User: What surface of the ribosomal processing cysteine protease Prp, from Eubacteriales, does this minibinder cover?
Target sequence: MTQITELYRDNELIGFRVGGHANYSIPGRDIVCAAISALTINTINSIGELSDAEMEIQEGLNGNIQYCVVSKPDIITHTLLKAALIGYKNIAEQYPENVSIVERR
Starting binder: SMSPEEIVEKILEFLKEAGDPEAIEAMKKVAEKGAEKIELKVMLNYAENSTKYAEQGNPLLAQVFAMTLAGLIKHMAES

Expert: It covers a largely hydrophobic, helical face, running from the target's I31 to L50 and from I75 to Q94, with polar residues such as N42 and K82 among the nonpolar ones. The binder lays its third and fourth helices across it. All structures and binding effects here are computed estimates, untested by experiment.

User: After E39Q, does the binder hold the target more or less avidly?

Expert: More avidly, the predictions say. The glutamate, in the binder's third helix, rests against the target's I75. Glutamine keeps that contact and also reaches the target's T79, forming a hydrogen bond. A neutral amide probably suits this partly nonpolar spot better than a charge. E39Q is carried forward.

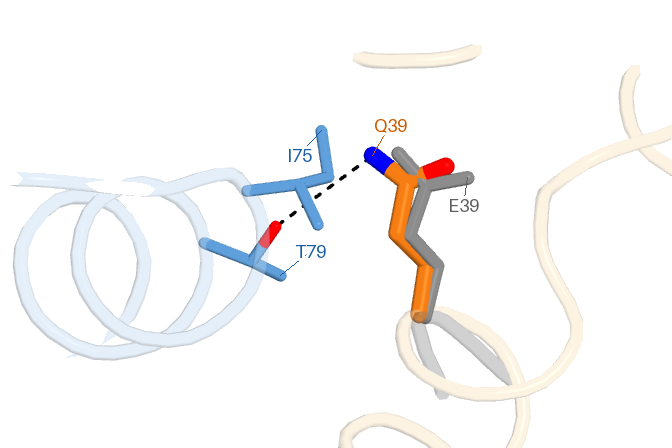
E39Q beside the target's I75 and T79, with the old side chain gray, the new one orange and target residues blue. In every panel, a dashed line is a polar contact in that particular model; some don't hold up in repeat predictions, and the text doesn't count them.

User: Tell me if V42M+L72G compromises binding.

Expert: Yes, predicted binding is severely compromised. The binder's V42 sits against the target's T79 and L80, and its L72 against A83 and I86. The variant has no reliable placement, so its contacts are unknown. Methionine may crowd its site, while glycine removes a side chain and can loosen a helix. Either could be responsible.

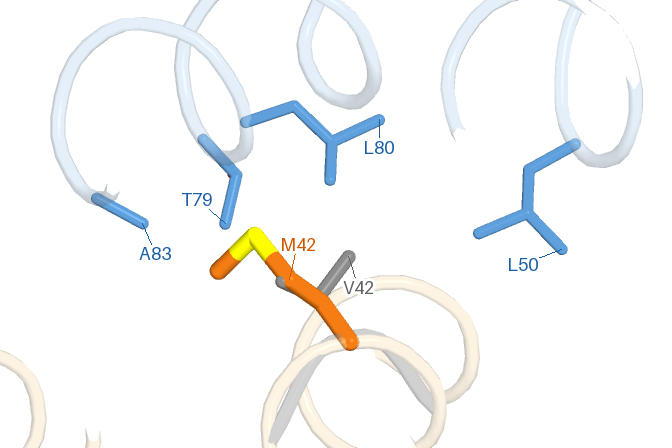
V42M, overlaid on the earlier design's pose, with the target's L50, T79, L80 and A83.

User: Would Y46F+F65Y make the binder better?

Expert: Probably not; it is predicted to be much worse. The binder's Y46 lies on the target's A83, and its F65 on A38, L39 and N42. With one ring losing a hydroxyl and the other gaining one, the binding position becomes uncertain. Burying a hydroxyl at 65 could be costly, but this trial cannot separate the substitutions.

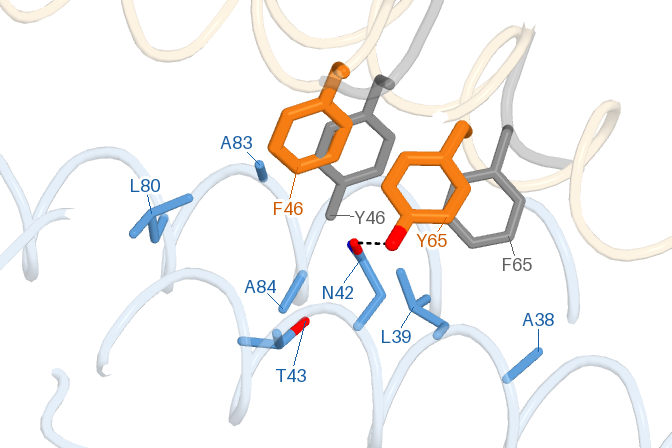
Y46F+F65Y with the target's A38, L39, N42, T43, L80, A83 and A84.

User: Does I38A+Y46A make the association less stable?

Expert: Yes, the modeled association becomes far less stable. The binder's I38 touches the target's L50 and I76, whereas alanine reaches only I76. At binder position 46, alanine loses A83 and finds no lasting partner. Contacts shift along the fourth helix too, but apparently cannot make up for the lost hydrophobic surface.

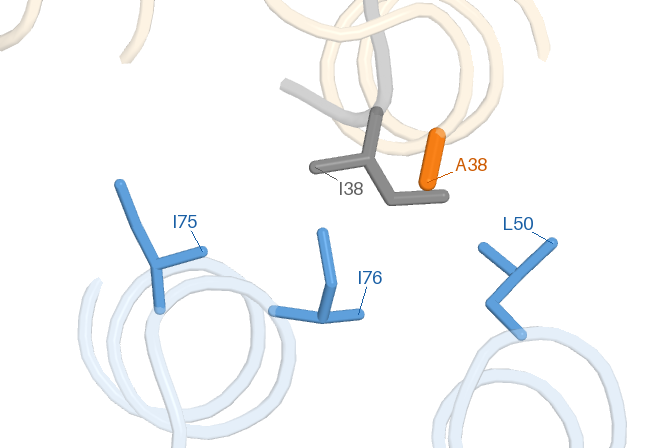
I38A with the target's L50, I75 and I76.

User: Does the V64S+L72N variant bind more tightly than the best design so far?

Expert: No, much less tightly by prediction. In the binder's fourth helix, V64 meets the target's L39, and L72 meets A83 and I86. The variant cannot be placed with any certainty. Both substitutions put polar groups opposite nonpolar side chains, which plausibly means shedding water without gaining hydrogen bonds.

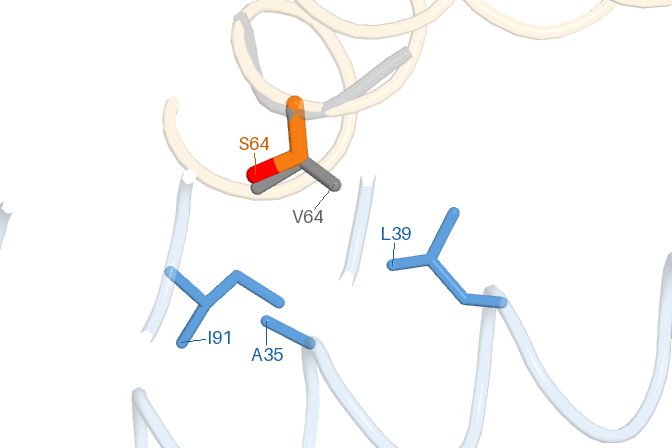
V64S, overlaid on the earlier design's pose, with the target's A35, L39 and I91.

User: With V42S+L61W, is binding more or less avid?

Expert: Far less avid, according to the modeling, and no dependable arrangement emerges. Serine replaces the valine that covers the target's T79 and L80, and tryptophan replaces the leucine lying over the target's A35 and A38. The first may leave a polar gap, the second may be too bulky, or both.

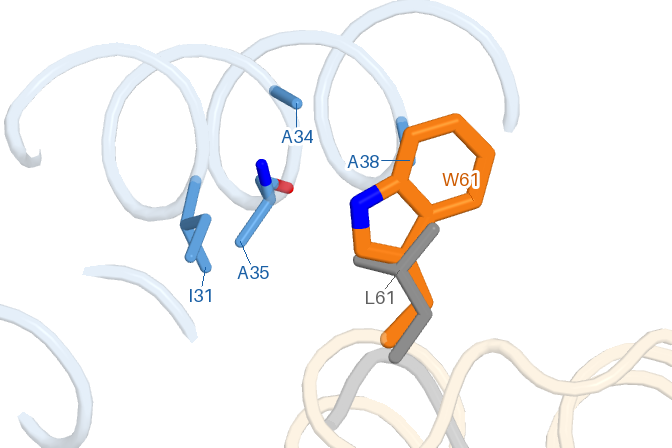
L61W with the target's I31, A34, A35 and A38.

User: Tell me whether G71A compromises binding.

Expert: It does, and the predicted loss is large. The binder's G71, in the fourth helix, only grazes the target's I86, yet with alanine there the complex has no well-defined geometry. So faint a contact does not explain the result. One possibility is that even a methyl group is too much where the helices approach.

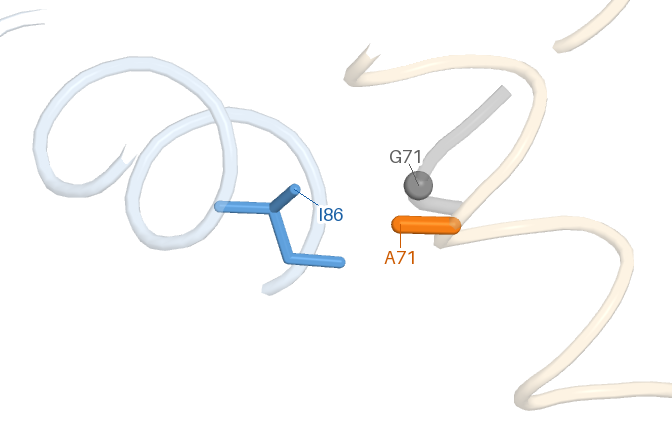
G71A with the target's I86.

User: Would L61K improve the binder?

Expert: Probably not; the prediction is much worse. Leucine covers the target's A35 and A38, while lysine lies against A34 and A38. The binder's Q39 also loses its hydrogen bond to the target's T79. Alanines offer nothing to balance a charge, so lysine is likely a poor match for this patch.

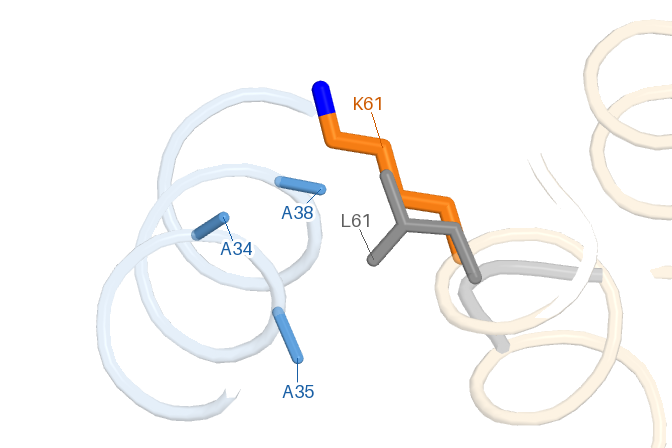
L61K with the target's A34, A35 and A38.

User: Does L60E+L61F destabilize the association?

Expert: Yes, it is predicted to be less stable. The binder's L60 leans on the target's I31, which glutamate hardly reaches. Phenylalanine at 61 keeps the target's A35 and A38 and adds A34, but the binder's Q39 again loses its hydrogen bond. A charge beside isoleucine may be the problem, though the ring could also disturb the fit.

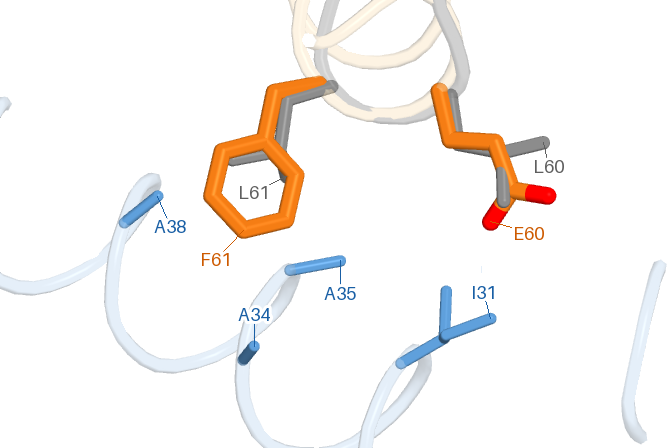
L60E+L61F with the target's I31, A34, A35 and A38.

User: Does the H75Y variant bind more tightly than the best design so far?

Expert: Yes, much more tightly in the predictions. Histidine and tyrosine both lie against the target's K82 from the binder's fourth helix, and the binder's E36 regains a contact with the target's I75. That hardly explains so large a gain, though a bigger ring with a polar tip may suit lysine's long chain and its surroundings. H75Y joins E39Q in the best design so far.

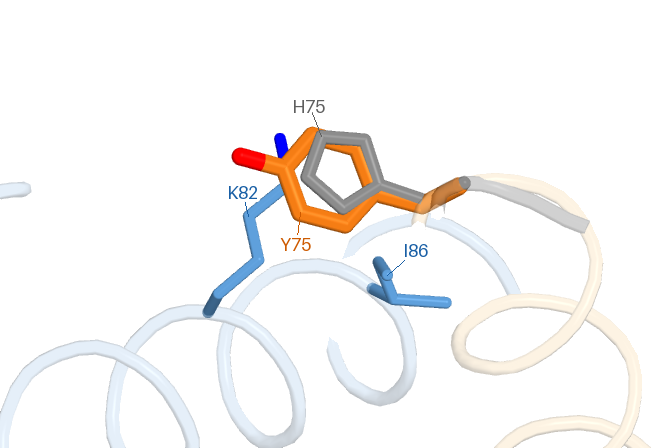
H75Y with the target's K82 and I86.

User: After Y75F, does the binder hold on more or less avidly?

Expert: Much less avidly, as modeled. Phenylalanine still rests on the target's K82, so the contacts don't reveal why. Only the hydroxyl has been removed, which suggests that it contributes something the bare ring cannot.

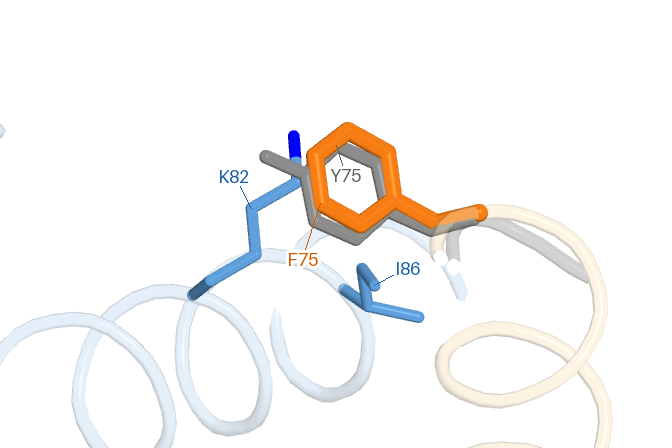
Y75F with the target's K82 and I86.

User: Tell me if L61V+Y75E compromises binding.

Expert: Yes, heavily, by the computed estimate. The binder's L61 spans the target's A34, A35 and A38 in this design, but valine reaches only A34. Glutamate at 75 forms a salt bridge with the target's K82 and touches I86, while the binder's Q39 loses its hydrogen bond. The charge pair evidently does not offset the losses, although neither substitution can be blamed alone.

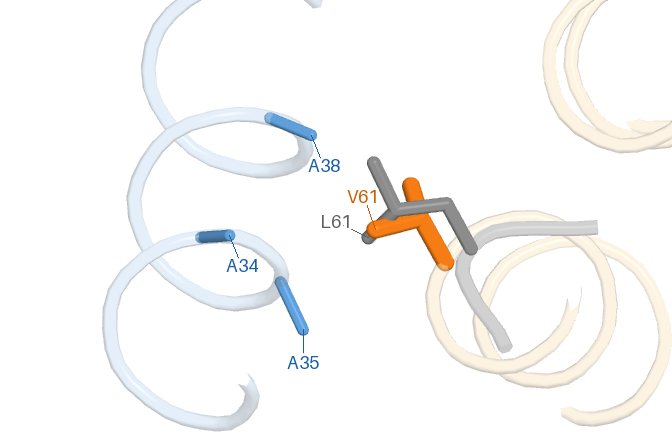
L61V with the target's A34, A35 and A38.

User: Would Y75S make the binder better?

Expert: Probably not; it is predicted to be far worse. Serine hydrogen bonds to the target's K82, but gives up the ring that lay against it. Taken with the phenylalanine result, this suggests that the site favors a ring and a hydroxyl together.

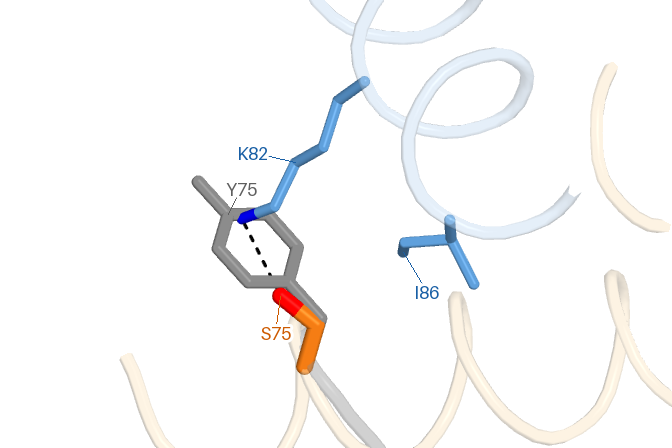
Y75S with the target's K82 and I86.

User: Does I38T+L60F make the association less stable?

Expert: No, the predicted association becomes more stable. Threonine keeps isoleucine's contacts with the target's L50 and I76. At binder position 60, leucine touches only the target's I31, whereas phenylalanine extends to A35 and Y95. The binder's V64 gains the target's I91, though M67 loses a backbone hydrogen bond to the target's N90 and its contact with Q94. Broader coverage by the ring is a plausible cause, but it is not isolated. Both substitutions are carried forward.

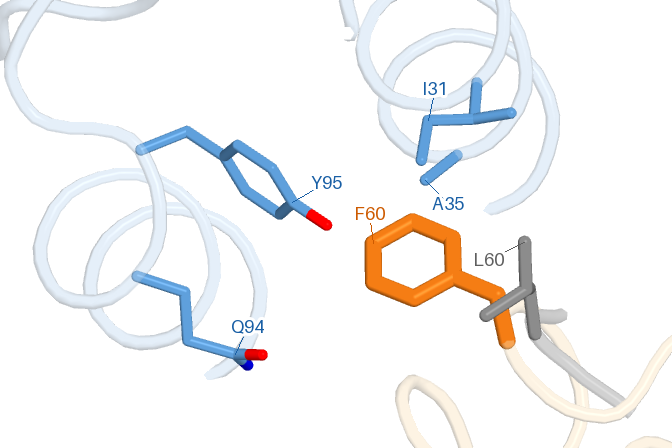
L60F with the target's I31, A35, Q94 and Y95.

User: Does the E36Q variant bind more tightly than the best design so far?

Expert: No, it is expected to bind about as tightly. This binder loop position only brushes the target's I75 with either side chain, so its charge probably matters little. E36 stays.

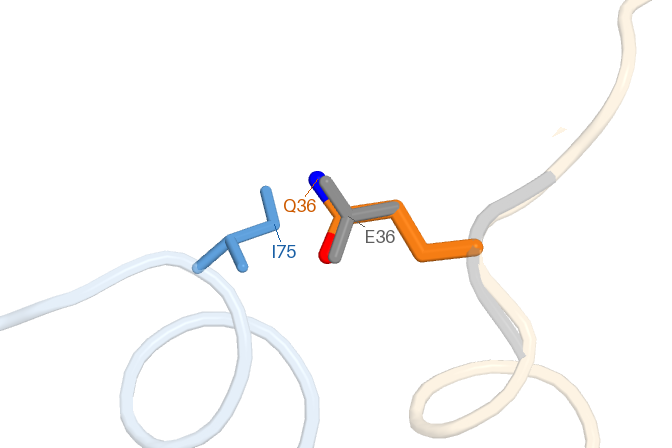
E36Q with the target's I75.

User: After Q39A+L61M, is binding more or less avid?

Expert: Less avid, the models suggest. Alanine gives up glutamine's contact with the target's I75 and its hydrogen bond to T79. Methionine shifts from leucine's partners, the target's A35 and A38, to A34 and A35, and the binder's V64 loses the target's I91. Either substitution could account for the decline.

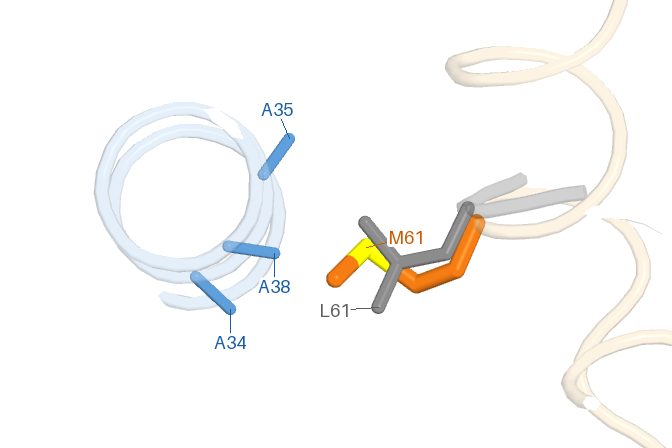
L61M with the target's A34, A35 and A38.

User: Tell me whether T38I+F60K compromises binding.

Expert: Yes, predicted binding suffers greatly. Isoleucine meets the target's L50 and I76 just as threonine does. Lysine keeps only the target's I31, losing the ring's contacts with A35 and Y95, and the binder's V64 and M67 part from the target's I91 and N90. Since isoleucine served in earlier designs, lysine is the likelier cause, though they change together here.

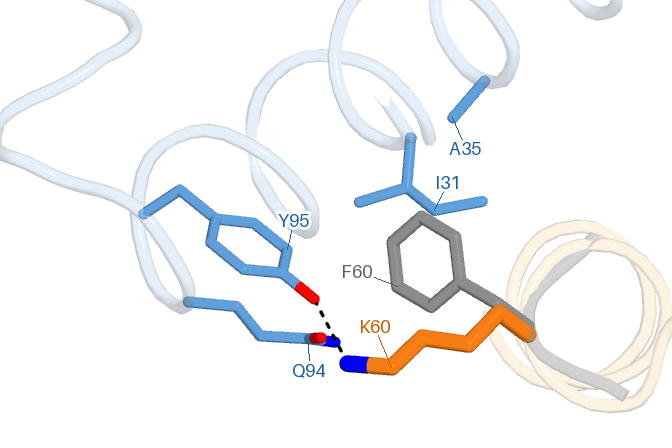
F60K with the target's I31, A35, Q94 and Y95.

User: Which design is best overall?

Expert: The one carrying I38T+E39Q+L60F+H75Y, which is predicted to bind far better than the starting binder. In its model, the binder's Y75 also hydrogen bonds to the target's H78, a possible reason the hydroxyl matters.
Final binder: SMSPEEIVEKILEFLKEAGDPEAIEAMKKVAEKGAEKTQLKVMLNYAENSTKYAEQGNPFLAQVFAMTLAGLIKYMAES

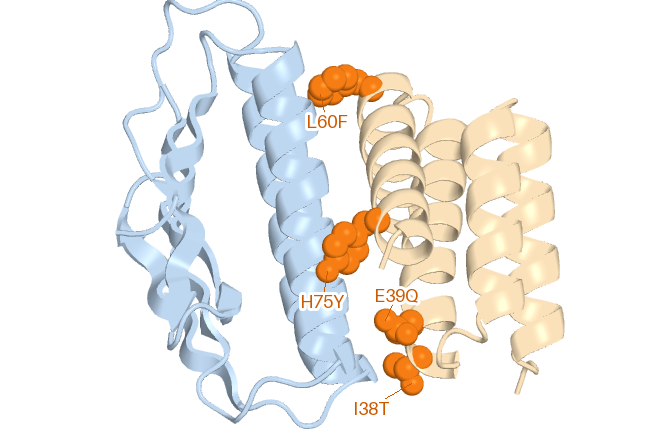
The whole final complex, with the target pale blue, the binder pale orange and side chains that differ from the start as orange spheres.

User: What does this target want from a binder?

Expert: The predictions favor a close hydrophobic fit with a few well-placed polar groups. On the binder's fourth helix, that means phenylalanine at 60 over the target's I31, A35 and Y95, and leucine at 61 over A35 and A38. The binder's V64, F65, T68 and L72 continue that surface, as do V42 and Y46 on the third helix. Threonine at 38 is enough to reach the target's L50 and I76. Much of this evidence comes from paired substitutions, so individual preferences are tentative.

The clearest predicted gains come from glutamine at binder position 39, bonding to the target's T79, and tyrosine at 75, beside the target's K82 and H78. The binder's N45 and N49 also hydrogen bond to the target's N42, though no trial varies them.

The predictions argue against charges at binder positions 60 and 61, small or polar replacements in the hydrophobic center, enlarging G71, and taking either the ring or the hydroxyl from Y75.